Biochemist: The target is a cupredoxin-like domain-containing protein from Chitinibacteraceae: MRHWMAIAALALAGLAHAEDLPTFKITIKDGTISPARLEAPAGKRFKLEITNAGKSPAEFESISLRKEKVLGPGVTSFVVVNPTSPAEHVYFDDFHPQAKGVLVIK

The starting design is a 73-residue minibinder: MSELERRLAEATRRLLAFARRNPGMSDGEVLEVGLRVMEAVLRELGLDDAASAQKAYEALRDWHKEVRRERAQ

Predicted structure:
Amino acid sequence: MRHWMAIAALALAGLAHAEDLPTFKITIKDGTISPARLEAPAGKRFKLEITNAGKSPAEFESISLRKEKVLGPGVTSFVVVNPTSPAEHVYFDDFHPQAKGVLVIK
Amino acid sequence: MSELERRLAEATRRLLAFARRNPGMSDGEVLEVGLRVMEAVLRELGLDDAASAQKAYEALRDWHKEVRRERAQ
């Protein structure tokens, strides 16, 4: 019992270091998506943390980033964005396409 | 292929036929029907876990994209 607890603690510490990437949050809720404008650094790897806070399924999508994730109600998922040049990338909920925001990489 | 995956594939085929027979139904109405059908598959199999729900919502997404692709032709 003690030995596996020590292994679990080391694994958690490793995950904490891997999770040191800058993280930016996006929330979808039954036809809304926030923020409408999200700034992130050019030339840096970062994570988008995407939460469906609604009661229906949602699909985070950005065509220009080539990223999509289907999220059931209450689910949080992550998307890693590799270093890229300055640009704007529209993101939206494909199940409610009027729900849009823009990721501004600068 | 699991029983859930088989049932979702069958539901998807029937939902494609449904969308083709109802070209005047709005995108939102079509999506709501698809959601109800996929959730019914889960109920009929007695599945309420997150992994099963995720598979059903992925099938819904794939079906919905296919319907929109066909309607754009």
């Amino acid at each position: 019992m003690r030995h596996w607890m020590a292994i679990a603690a080391l694994a958690l510490a490793g995950l904490a270091h891997a999770e040191d990437l800058p993280t930016f949050k996006i929330t979808i809720k039954d036809g809304t998506i926030s923020p409408a404008r999200l700034e992130a650094p050019a030339g840096k790897r970062f994570k988008l943390e995407i939460t469906n806070a609604g009661k229906s399924p949602a699909e985070f999508e950005s065509i220009s980033l080539r990223k999509e994730k289907v999220l059931g109600p209450g689910v949080t998922s992550f998307v890693v964005v590799n270093p890229t040049s300055p640009a704007e990338h529209v993101y939206f909920d494909d199940f409610h396409p009027q729900a849009k925001g823009v990721l501004v990489i600068k | 292929m699991s029983e859930l995956e088989r049932r979702l594939a069958e539901a998807t085929r029937r939902l494609l036929a449904f969308a083709r027979r109802n070209p005047g139904m709005s995108d939102g109405e079509v999506l709501e029907v698809g959601l109800r059908v996929m959730e019914a598959v889960l109920r009929e199999l007695g599945l309420d876990d997150a992994a099963s729900a995720q598979k059903a919502y992925e099938a819904l997404r794939d079906w919905h994209k296919e319907v929109r692709r066909e309607r754009a032709q």

Where do they meet?

Structural biologist: The structures and effects I describe are computed predictions, and real binding may differ. The target offers a largely nonpolar surface at P57, V70, G72, P73 and F95, beside an acidic cluster of E59, E61, E68 and D94. The binder covers the former with L31 and L35 from helix 2 and Y57, E58 and L60 from helix 3. Further along helix 3, R61, K65 and R68 pair with the acids.

Biochemist: Is the H64→Y variant predicted to be the better binder?

Structural biologist: Yes, predicted better. In helix 3, histidine only grazes target D94 and F95, whereas tyrosine rests against F95. The larger ring probably covers that nonpolar side chain more fully. This variant becomes the parent, the design that further swaps build on.

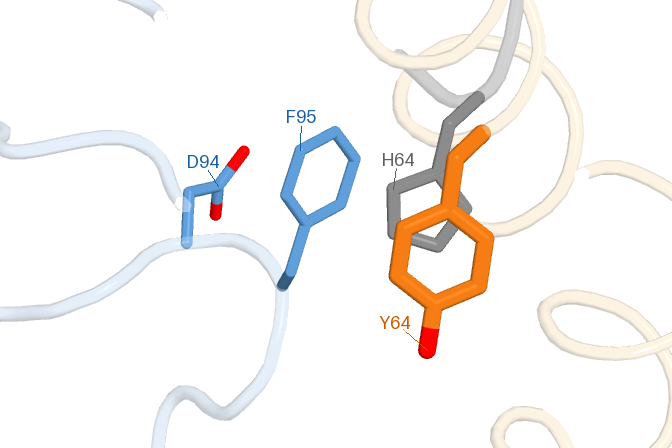
H64→Y beside target D94 and F95, with the old side chain gray, the new one orange and target residues blue. Here and below, any dashes link polar atoms that lie close in one sampled model; some don't hold up in repeat predictions, and the text doesn't count them.

Biochemist: If W63→F were made, would binding suffer?

Structural biologist: No, it is expected to hold steady. Neither ring at this helix 3 position keeps contact with the target. Binder E58 leaves target V70, and binder R61 loses its salt bridge to target E59, apparently at little cost. The parent keeps W63.

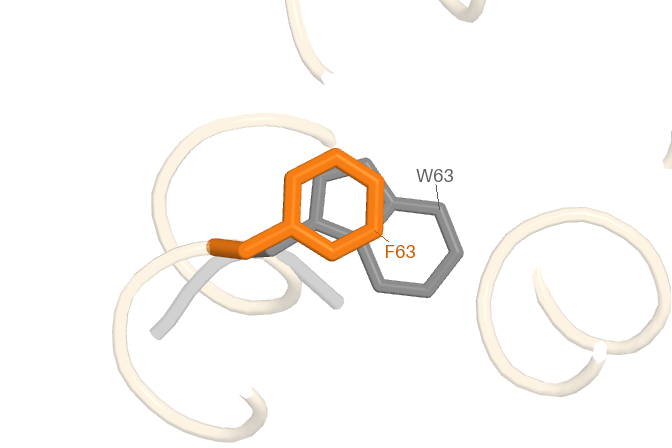
W63→F, with no target residue close enough to draw.

Biochemist: Does the A17→E/F18→E variant lose affinity?

Structural biologist: No, it gains predicted affinity. Neither helix 1 position engages the target before or after, so contacts don't explain the gain, and I can't credit either swap alone. Both carry forward into the parent.

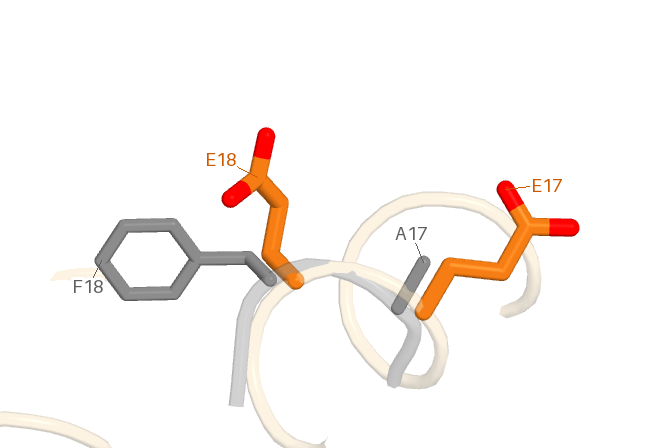
A17→E/F18→E, with no target residue close enough to draw.

Biochemist: What does A19→F/K65→R do to binding?

Structural biologist: It greatly weakens predicted binding. Position 19 in helix 1 makes no lasting target contact either way, and arginine at 65 bridges the same target acids as the parent's lysine: E59, E61, E68 and D94. The contacts leave the loss unexplained, and either swap could be responsible.

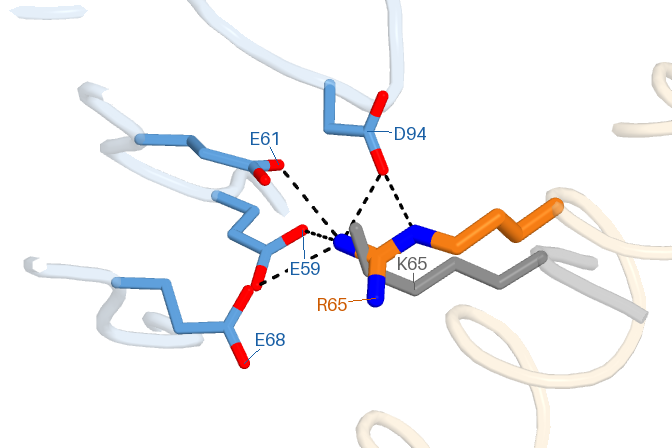
K65→R among target E59, E61, E68 and D94.

Biochemist: Is L35→W/L60→W predicted to bind better?

Structural biologist: No, predicted far worse. In the parent, L35 lies against target P57 and L60 against target F95. The variant has no reliable placement on the target. Two tryptophans may be too bulky here, though their effects can't be separated.

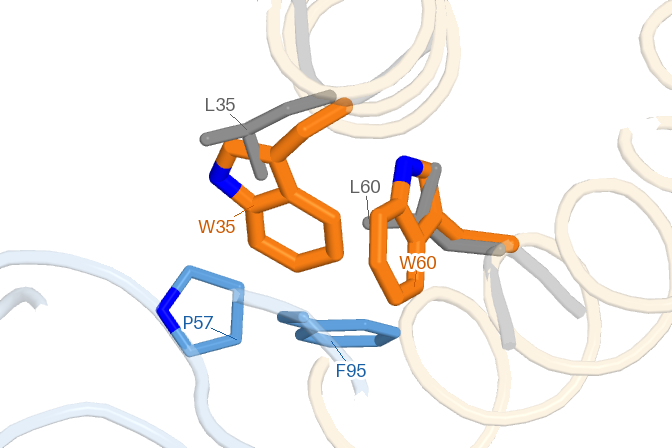
L35→W/L60→W laid onto the parent's pose, near target P57 and F95.

Biochemist: Would binding suffer with Y57→S?

Structural biologist: Yes, it is predicted to suffer badly. The tyrosine spans target P57, G72 and P73, while serine reaches only P57. Binder Q54 gains a hydrogen bond to the backbone of target G72, but that seems a poor trade for a broad ring against the loops.

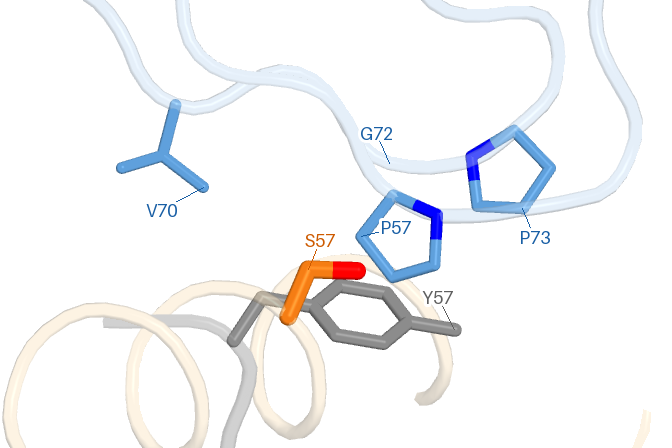
Y57→S beside target P57, V70, G72 and P73.

Biochemist: Does the R14→E variant lose affinity?

Structural biologist: No, predicted affinity is preserved. Neither residue at this helix 1 position has a steady target partner, which may be why reversing the charge matters so little. The parent retains R14.

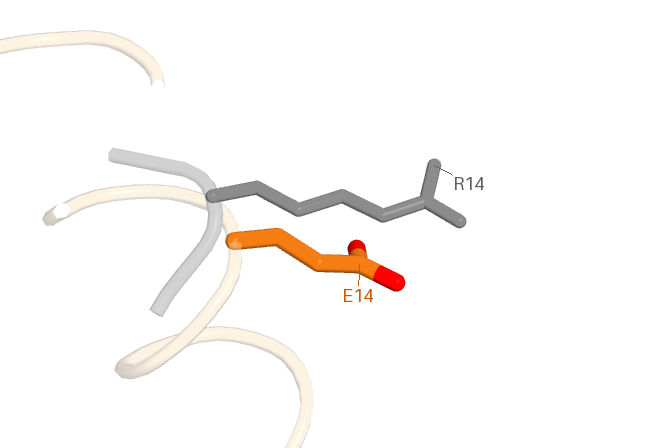
R14→E, with no target residue close enough to draw.

Biochemist: What does Y64→K do to binding?

Structural biologist: It weakens modelled binding. Lysine still touches target F95 and adds a salt bridge to target D94, but binder K65 loses its own bridge to that acid. The swap may simply reassign a charge pair while giving up the aromatic surface, so Y64 stays.

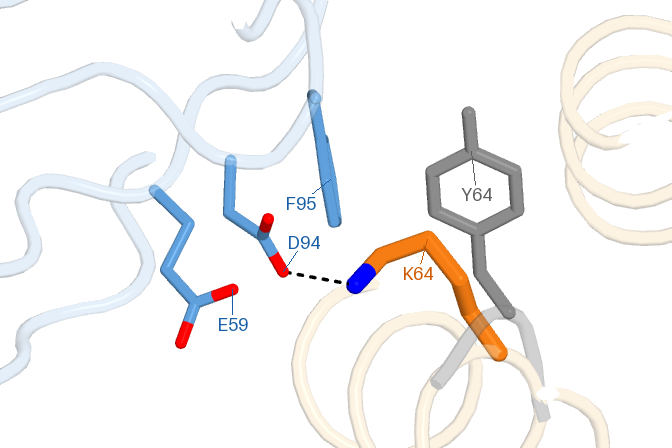
Y64→K beside target E59, D94 and F95.

Biochemist: Is K65→H predicted to be the better binder?

Structural biologist: No, predicted far worse. Lysine's salt bridges to target E59, E61, E68 and D94 give way to hydrogen bonds with E59 and D94. Binder R61 also loses its bridge to target E59. Shorter and mostly neutral, histidine probably can't balance this concentrated negative charge.

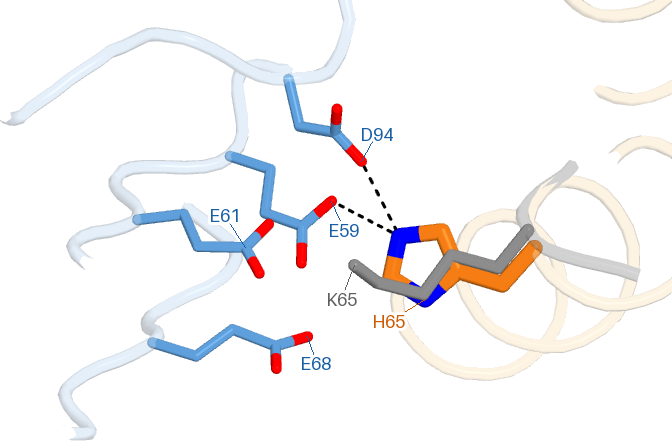
K65→H among target E59, E61, E68 and D94.

Biochemist: If L35→D were made, would binding suffer?

Structural biologist: Yes, severely, according to the prediction. Leucine sits against target P57, but with aspartate the binder's placement becomes uncertain. A carboxylate is costly to strip of water, and proline's ring offers no compensating charge, which could explain the loss.

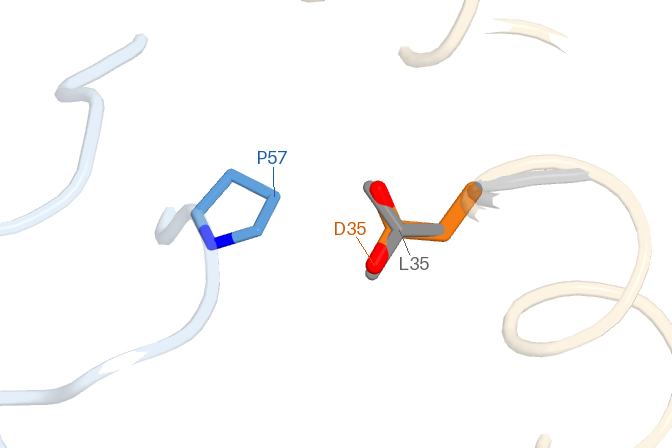
L35→D laid onto the parent's pose, near target P57.

Biochemist: Does the L35→V variant lose affinity?

Structural biologist: No, it is predicted to gain affinity, and it becomes the parent. Valine keeps the nonpolar contact with target P57, and its smaller size may fit more comfortably. The gain comes despite binder R61 losing its salt bridge to target E59, so the contacts alone don't settle the reason.

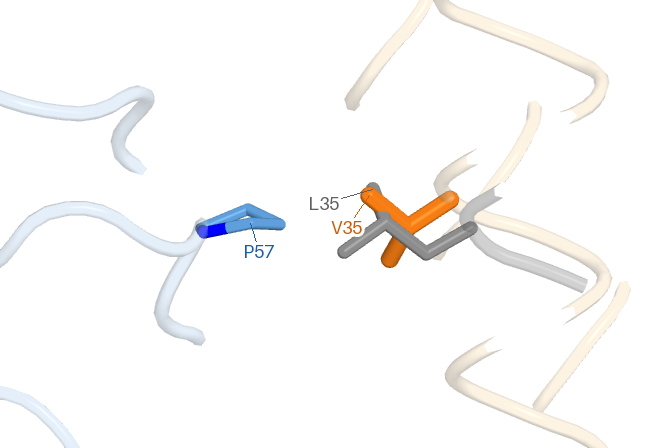
L35→V beside target P57.

Biochemist: What does L60→R do to binding?

Structural biologist: It sharply weakens predicted binding, leaving no trustworthy bound arrangement. The parent's leucine nestles against target F95. Arginine brings extra length and a charge to a spot that probably needs a compact hydrocarbon, even on a target with so many acids.

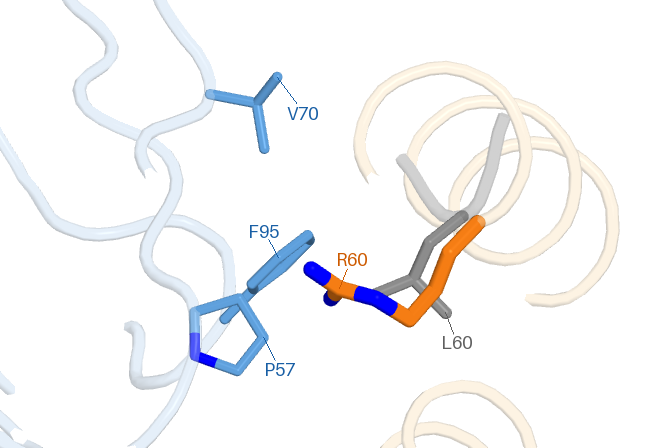
L60→R laid onto the parent's pose, near target P57, V70 and F95.

Biochemist: Is the L31→P variant predicted to bind better?

Structural biologist: No, predicted far worse. Leucine's contact with target F95 disappears, although binder R61 regains its bridge to target E59. Proline also lacks the backbone hydrogen that helices use for bonding, so it may distort helix 2.

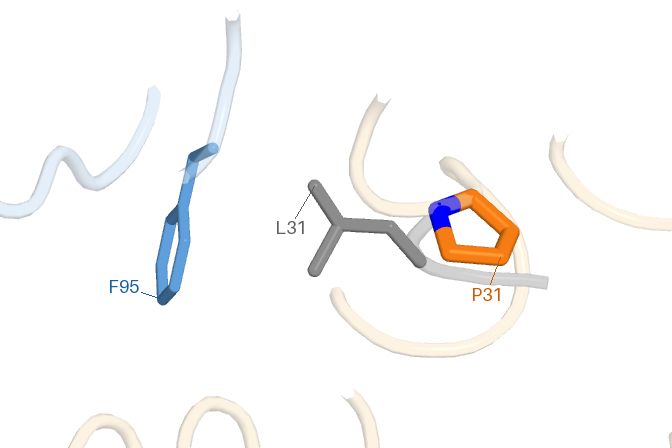
L31→P beside target F95.

Biochemist: Would binding suffer with Y57→I?

Structural biologist: Yes, a large loss is expected. In this parent, tyrosine covers target P57, V70, G72 and P73, and with isoleucine the binder can't be placed reliably. Being nonpolar seems insufficient here, perhaps because a short, branched side chain can't match the ring's reach.

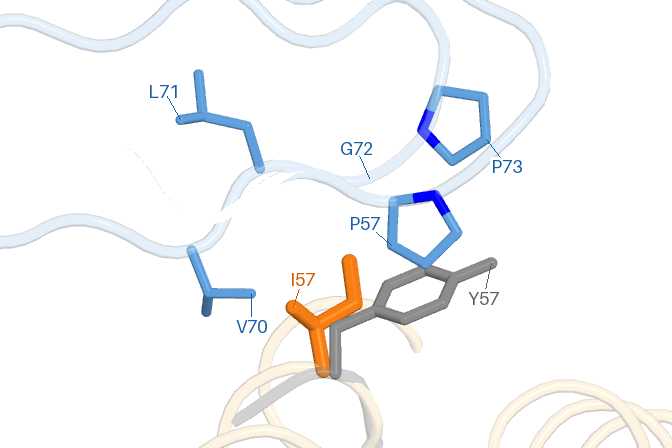
Y57→I laid onto the parent's pose, near target P57, V70, L71, G72 and P73.

Biochemist: Does E58→K/L60→F lose affinity?

Structural biologist: Yes, much of the predicted affinity is lost. In the parent, E58 leans on target V70 and L60 on target F95, but the variant's position is too uncertain to assign contacts. Crowding by phenylalanine or the charge reversal could be responsible, and this pair can't tell us which.

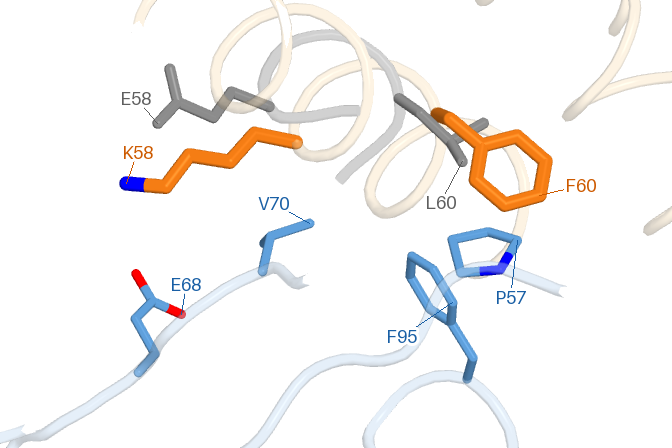
E58→K/L60→F near target P57, E68, V70 and F95.

Biochemist: What does Y57→F do to binding?

Structural biologist: It greatly weakens computed binding, with no dependable placement. Phenylalanine retains the ring that meets target P57, V70, G72 and P73 in the parent and lacks only the hydroxyl. That suggests the hydroxyl matters, though the contacts show no hydrogen bond to explain why.

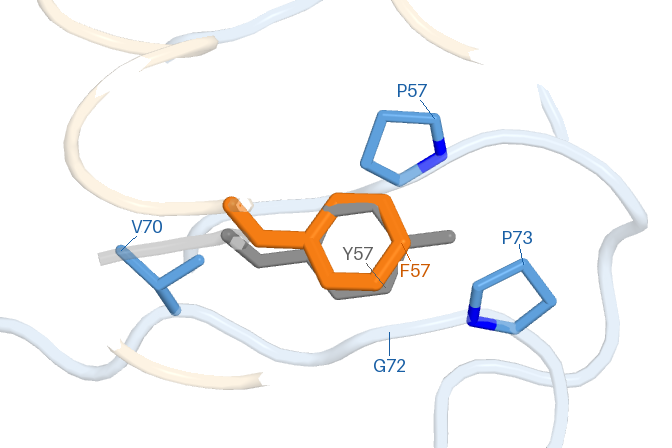
Y57→F near target P57, V70, G72 and P73.

Biochemist: Is L31→I predicted to be the better binder?

Structural biologist: No, predicted far worse. Isoleucine still meets target F95, and binder R61 recovers its bridge to target E59, so the contacts don't account for it. Branching closer to the backbone may alter the fit or suit helix 2 less well.

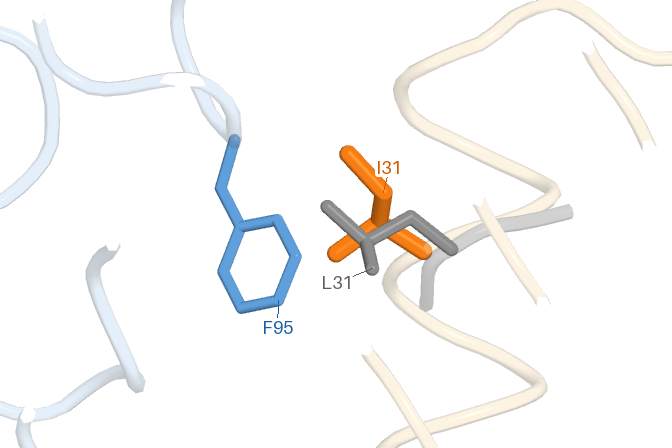
L31→I beside target F95.

Biochemist: Which design comes out best overall?

Structural biologist: The one carrying A17→E/F18→E/L35→V/H64→Y. Its interface is confidently modelled, and it is predicted to bind far better than the starting design.

Its sequence is: MSELERRLAEATRRLLEEARRNPGMSDGEVLEVGVRVMEAVLRELGLDDAASAQKAYEALRDWYKEVRRERAQ

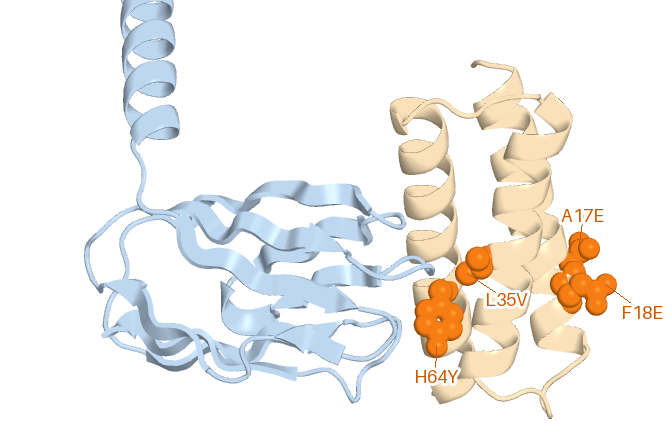
The whole final complex, with the target pale blue, the binder pale orange and side chains that differ from the start as orange spheres.

Biochemist: So what does this target want from a binder?

Structural biologist: The predictions favor closely fitted nonpolar contacts beside positive charge. Around target F95, they favor binder leucines at 31 and 60 and tyrosine at 64. Against target P57, they prefer a small nonpolar valine at binder position 35. Binder position 57 calls specifically for tyrosine, spanning target P57, V70, G72 and P73.

For the acidic cluster, they favor binder K65, which in the final design pairs with target E61, E68 and D94. Binder R68 also pairs with target D94, binder R61 lies across target E59, V70 and F95, and binder Q54 hydrogen-bonds to the backbone of target V70, though no variant tests those three. Away from the interface, binder E17 and E18 are favored as a pair, for unclear reasons.

The predictions argue against charge at binder positions 35 and 60, histidine at 65 and proline at 31. Extra bulk at 35 or 60 also looks risky, although that evidence comes from paired swaps. Even conservative changes need caution: isoleucine at 31 and phenylalanine at 57 are both expected to cost a great deal of binding.